Interviewer: The target is the PUA domain of human NSUN6, a tRNA cytosine methyltransferase.

Its sequence is: QCEAIVGAQCGNAVLRGAHVYAPGIVSASQFMKAGDVISVYSDIKGKCKKGAKEFDGTKVFLGNGISELSRKEIFSGLPELKGMGIRMTEPVY

The starting design, a 78-residue minibinder, is: QSFIDQLAEKYKGQRMNGGERFFSFLLAIAEKYDDETFDRVMNRMRARFKVGGPLSASDFKGMSAEEIAEVFREALNQ

Modelled complex:
């Protein structure tokens, strides 16, 4: 299952019931497509590099969601693609 | 007053679920301690919760600030 890593500020928001907006996504699996079920984690130590395809460092699982955008769209830099990136469907809070 | 005691005091009166409290403590520990200490804490917590991979925020659901503080105290001292 594809994975996405969010920054800690985004992780806090998710734990309060928010969805994941595209700017909060630090890394996403190589082949993540819109409509995919995504395992969502938060980076803790800030060591995940923007645009990485995977991250083996310290992370905390936040739940599952459905991607609204592909990896390519999320990291495109296009300002019109800064809305919801992942809709949380199975949060763990 | 220890660092963990300060965190417990800071979060005891807040409307937070256990996952939010855990996450807040974890971020504070990551900021305060070096990587070696932080990694040791994480490994001890994974062993305590019998998790082979990343911890889940759900592992702390329903826990009070005091209960979470005790988990971190144990992980830091052992």
């Amino acid at each position: 299952q594809c994975e996405a890593i969010v920054g800690a500020q985004c992780g806090n928001a998710v734990l309060r019931g928010a969805h994941v907006y595209a700017p909060g996504i630090v890394s996403a699996s190589q082949f993540m497509k819109a409509g995919d079920v995504i395992s969502v984690y938060s980076d803790i130590k800030g060591k995940c590099k923007k645009g990485a395809k995977e991250f083996d460092g310290t992370k905390v699982f936040l739940g599952n969601g459905i991607s609204e955008l592909s990896r390519k769209e999320i990291f495109s830099g296009l300002p019109e693609l800064k809305g919801m990136g992942i809709r949380m469907t199975e949060p763990v809070y | 007053q220890s660092f963990i005691d300060q965190l417990a005091e800071k979060y005891k009166g807040q409307r937070m679920n256990g996952g939010e409290r855990f996450f807040s403590f974890l971020l504070a520990i990551a900021e305060k301690y070096d990587d070696e200490t932080f990694d040791r804490v994480m490994n001890r917590m994974r062993a305590r919760f019998k998790v082979g991979g990343p911890l889940s925020a759900s592992d702390f659901k329903g826990m009070s600030a005091e209960e979470i503080a005790e988990v971190f105290r144990e992980a830091l001292n052992q």

What does the site look like?

Designer: The structures and binding effects described here are all computed, not measured. The target offers a helical stretch with A8, G11, N12, L15 and R16, strand residues including Y41, S42 and K59 to L62, and loop residues I44, K45, T58, V92 and Y93. The binder's second helix lies against the helical stretch and I44, its third helix forms salt bridges with target K45, and a binder loop makes backbone hydrogen bonds with target F61.

Interviewer: Each trial is compared with the template, meaning the best design so far. What happens with S24N, in the binder's second helix?

Designer: The modelled interface improves, and S24N enters the template. The serine only grazes target N12, whereas the asparagine forms a hydrogen bond with it. The longer side chain probably brings a polar group within reach of the target's amide.

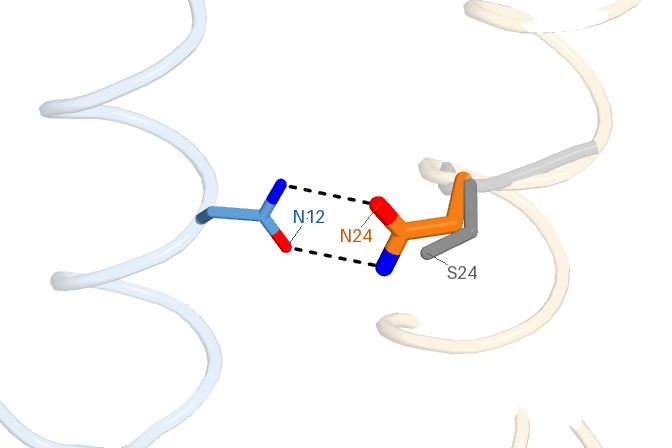
Binder replacement S24N beside target N12, with the old side chain in gray, the new one in orange and the target in blue. In every panel, a dashed line is a polar contact in that particular model; the description keeps to bonds found in a majority of the models.

Interviewer: What about S56L, in the binder's loop?

Designer: The modelled interaction gets much weaker, so serine stays. Both side chains rest against target F61. Elsewhere, binder K61 gains a hydrogen bond to the backbone of target Y93, but binder N17, L26 and M42 lose contacts with target L15, I44 and T58, respectively. The local contact doesn't explain the result, though the scattered losses suggest that leucine shifts how the binder sits.

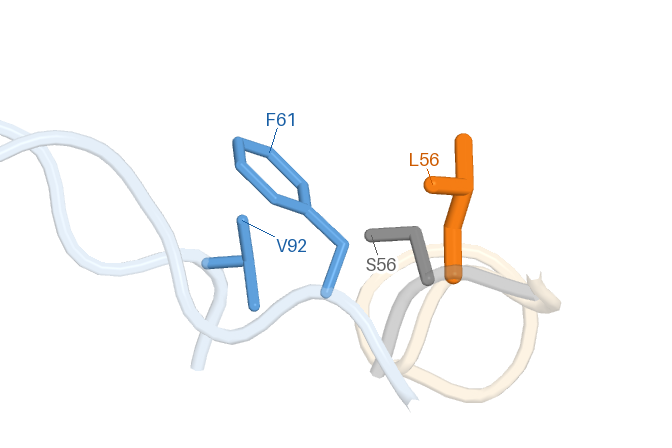
Binder replacement S56L with target F61 and V92.

Interviewer: How does N17V fare, in the loop before the binder's second helix?

Designer: The modelled interface deteriorates, and the template is unchanged. Asparagine makes a hydrogen bond to the backbone of target L15. Valine's side chain cannot, and it only brushes target L15 and Y93. Binder E20 and F22 also lose contacts, and binder D39 loses its salt bridge to target K45. A branched, nonpolar residue seems a poor match here.

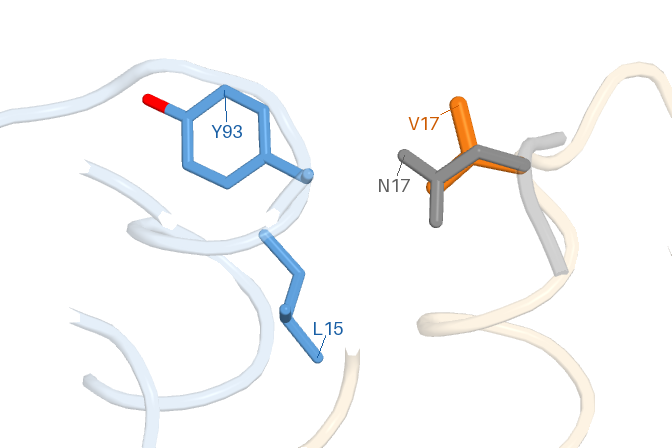
Binder replacement N17V with target L15 and Y93.

Interviewer: Back at binder position 24, what does N24Y do?

Designer: It makes the modelled interaction far weaker, so asparagine remains. Tyrosine still hydrogen-bonds to target N12 and also leans against it, while binder A30 and Y33 gain backbone hydrogen bonds to target K45. However, binder N17 loses its bond to target L15, and binder E20 no longer nestles against target L15 and R16. The ring may be too bulky to fit without displacing its neighbours.

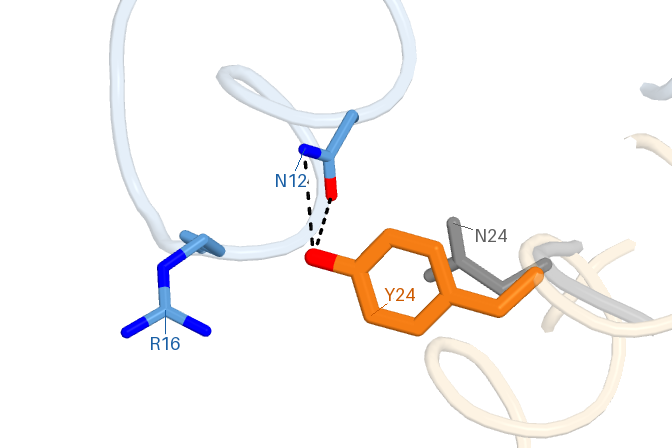
Binder replacement N24Y with target N12 and R16.

Interviewer: And E20Q, in the binder's second helix?

Designer: The modelled interaction is about the same, and the template keeps glutamate. Glutamine is similar in size but uncharged, so it stays against target L15 while giving up the contact and salt bridge with target R16. Binder N17 also loses its hydrogen bond, and binder F23 parts from target V60. The salt bridge apparently adds little overall.

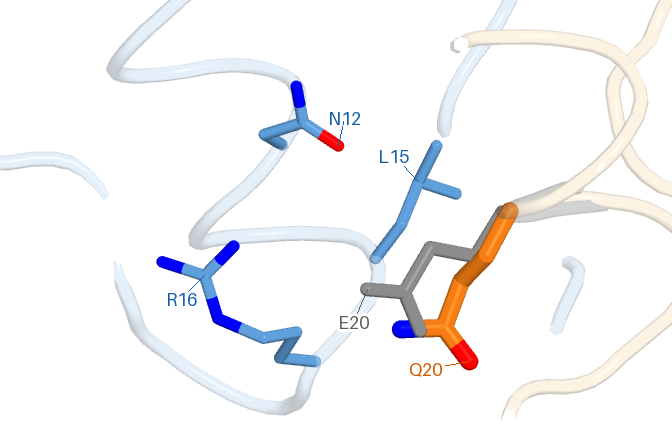
Binder replacement E20Q with target N12, L15 and R16.

Interviewer: Further along that helix, what comes of L27Y?

Designer: The modelled interface deteriorates sharply, and leucine is retained. Leucine spans target A8 and I44, both nonpolar, but tyrosine keeps only A8. Binder F23 also loses touch with target N12 and V60, and new contacts with target T58 and V92 don't compensate. The long, rigid side chain probably cannot settle where leucine does.

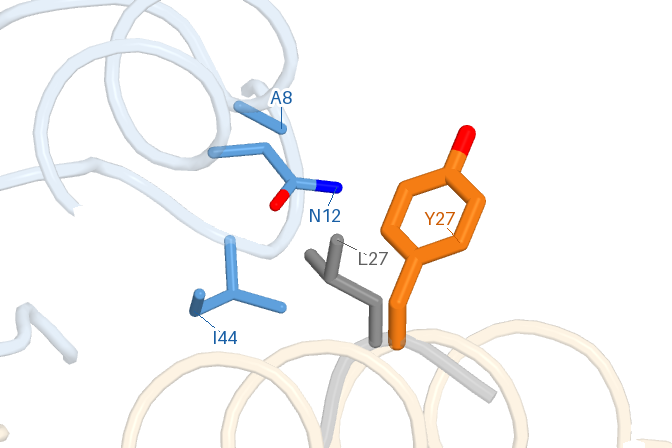
Binder replacement L27Y with target A8, N12 and I44.

Interviewer: What is the effect of A57V, in the binder's loop after the third helix?

Designer: The modelled interaction gets stronger, and A57V joins S24N in the template. Alanine contributes a backbone hydrogen bond with target F61. Valine preserves it and adds side-chain contacts with target L15, L62 and V92, although binder F23 loses target V60. The added methyl groups likely fill a hydrophobic space that alanine leaves open.

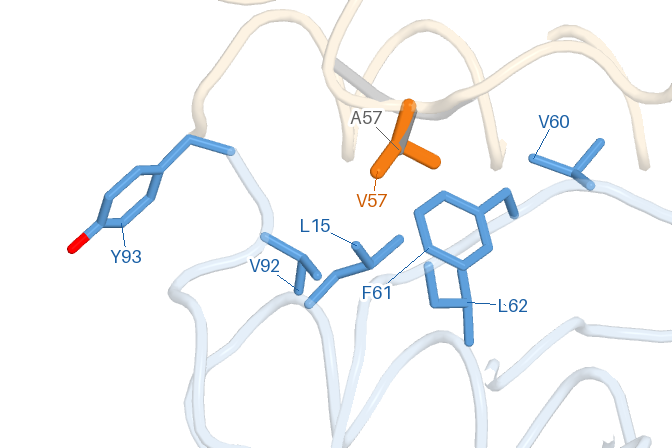
Binder replacement A57V with target L15, V60, F61, L62, V92 and Y93.

Interviewer: How does E20Q behave on this template?

Designer: The modelled interface is essentially no better or worse, so glutamate stays. Its contact with target L15 and salt bridge with target R16 give way to a hydrogen bond from glutamine to the L15 backbone. Elsewhere, binder D35 gains a salt bridge with target K47, while binder F23 loses target A8. The gains and losses may roughly cancel.

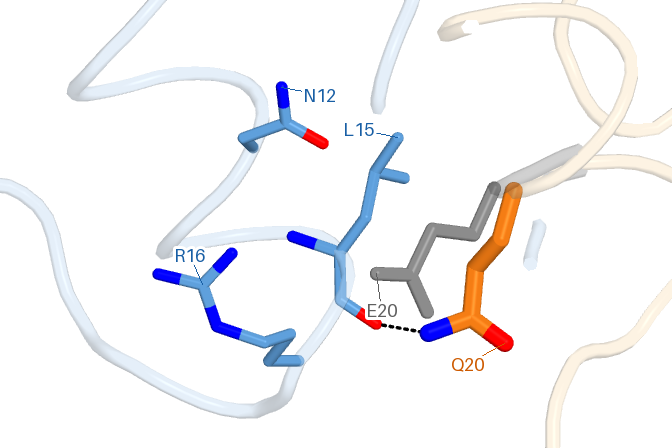
Binder replacement E20Q near target N12, L15 and R16.

Interviewer: What about S58A, next to binder V57 in the loop?

Designer: The modelled interaction holds about steady, and the replacement isn't carried forward. Serine has only a glancing contact with target Y93, while alanine sits against target V92. Binder E20 meanwhile loses its salt bridge to target R16. The small nonpolar contact seems to bring no net benefit.

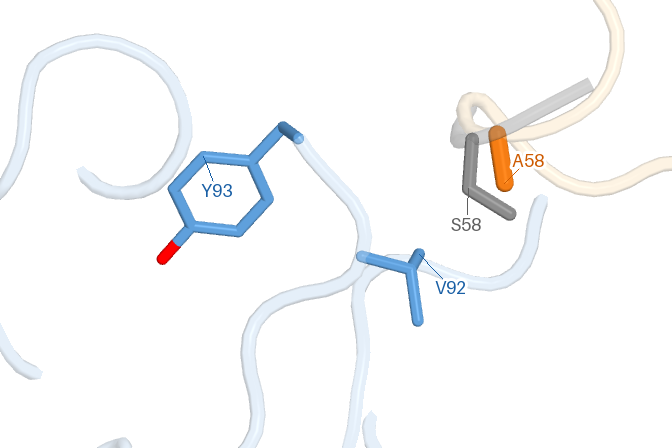
Binder replacement S58A with target V92 and Y93.

Interviewer: What does the trial of L27V show, in the binder's second helix?

Designer: A slightly weaker modelled interaction, so leucine stays. Valine is also hydrophobic, but it is shorter and scarcely reaches target A8 and I44, both of which leucine contacts. Around target K45, binder A30 and Y33 gain backbone hydrogen bonds as binder D39 loses its salt bridge. The reduced reach plausibly accounts for the small cost.

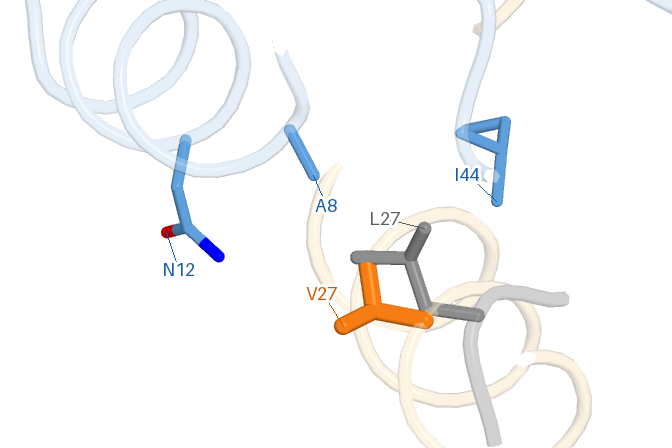
Binder replacement L27V with target A8, N12 and I44.

Interviewer: And F23W, one helical turn away?

Designer: The modelled interface deteriorates, and the template keeps phenylalanine. It sits in a pocket formed by target A8, G11, N12, L15, S42, I44 and L62. Tryptophan touches the same residues and adds a hydrogen bond to N12. But binder N24 loses its own bond to N12, and binder E20 loses target L15 and R16. Despite new contacts at target K45, the larger ring seems to disturb more than it adds.

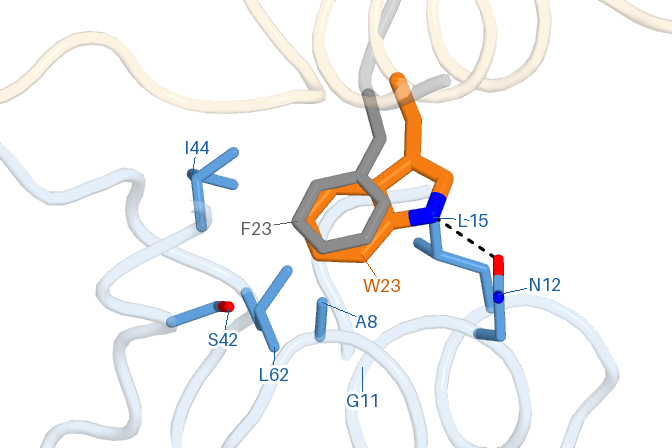
Binder replacement F23W with target A8, G11, N12, L15, S42, I44 and L62.

Interviewer: In the loop before that helix, how does N17S turn out?

Designer: The modelled interface improves slightly, and N17S is added to the template. Going into this trial, binder N17 rests against target Y93 rather than bonding to the backbone of target L15, and serine rests against Y93 too. The contacts don't explain the gain. Given the valine result, a compact polar residue may suit this loop.

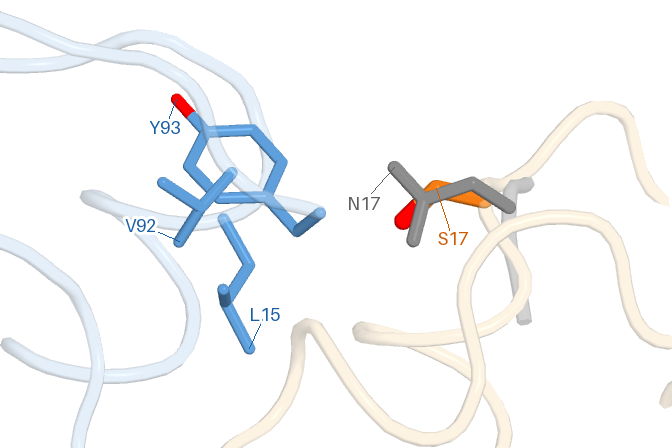
Binder replacement N17S with target L15, V92 and Y93.

Interviewer: What happens with F23L, in the binder's second helix?

Designer: The modelled interaction gets weaker, so phenylalanine remains. Leucine retains target N12 and L15 but loses A8, G11, S42, I44 and L62. The hydrogen bond from binder N24 to target N12 also disappears. Leucine probably underfills the pocket, which together with the tryptophan result suggests a narrow preference in size and shape.

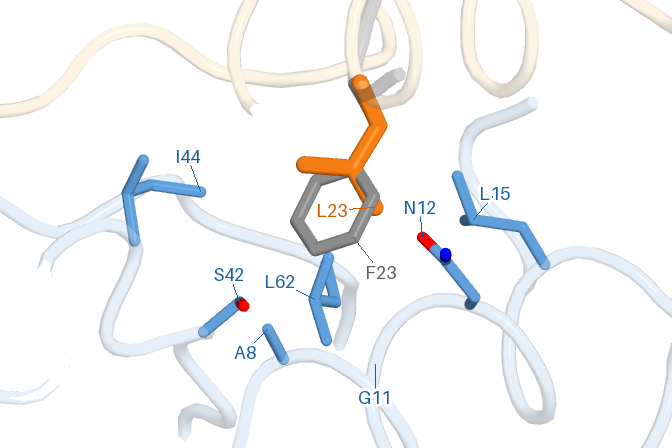
Binder replacement F23L with target A8, G11, N12, L15, S42, I44 and L62.

Interviewer: How about L27Q, on the same helix?

Designer: With glutamine the modelled interface deteriorates, and the template stands. Glutamine keeps leucine's contact with target A8 and gains a hydrogen bond to target N12, but lets go of target I44. Target K45 gains contacts with binder A30 and D35 while losing its salt bridge to binder D39. Tyrosine, valine and glutamine all loosen or lose the I44 contact, which suggests that it matters.

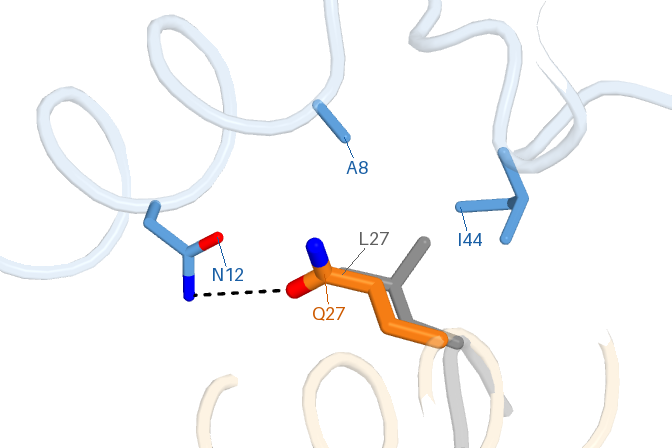
Binder replacement L27Q with target A8, N12 and I44.

Interviewer: With N17S in place, what does the loop replacement S58A do?

Designer: It leaves the modelled interaction much as it is, and serine stays. Alanine turns a marginal contact with target V92 into a closer one, and binder E20 settles against target R16. As before, closer contact with V92 from this position appears to matter little.

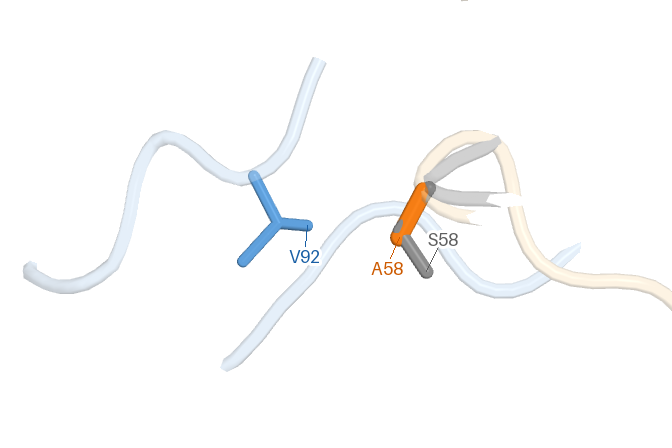
Binder replacement S58A with target V92.

Interviewer: Which design comes out best overall?

Designer: The one carrying N17S+S24N+A57V. Its modelled interaction is far stronger than the starting design's, and its interface is predicted with confidence.

Its sequence is: QSFIDQLAEKYKGQRMSGGERFFNFLLAIAEKYDDETFDRVMNRMRARFKVGGPLSVSDFKGMSAEEIAEVFREALNQ

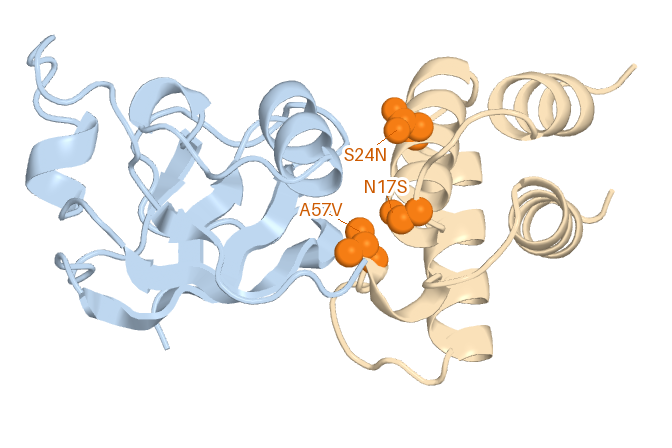
The final complex, with the target in pale blue, the binder in pale orange and the side chains changed by N17S+S24N+A57V as orange spheres.

Interviewer: So what does this target want from a binder?

Designer: The predictions favor a closely fitted hydrophobic centre. That means phenylalanine at binder position 23 for the pocket between target L15 and I44, leucine at 27 across target A8 and I44, and valine at 57 against target L15 and L62. Backbone hydrogen bonds tie binder L55 and V57 to target F61. Binder F38 and the acidic D35 and D39 engage target K45, though no trial tests them directly.

Around that centre, the predictions favor compact polar residues on the binder: asparagine at 24 to bond with target N12, serine at 56 and, by a slight margin, serine at 17. Position 20 accepts glutamate or glutamine, and 58 accepts serine or alanine. They argue against valine at 17, tyrosine at 24, leucine at 56, a larger or smaller residue at 23 or 27, and trading the nonpolar fit at 27 for a hydrogen bond.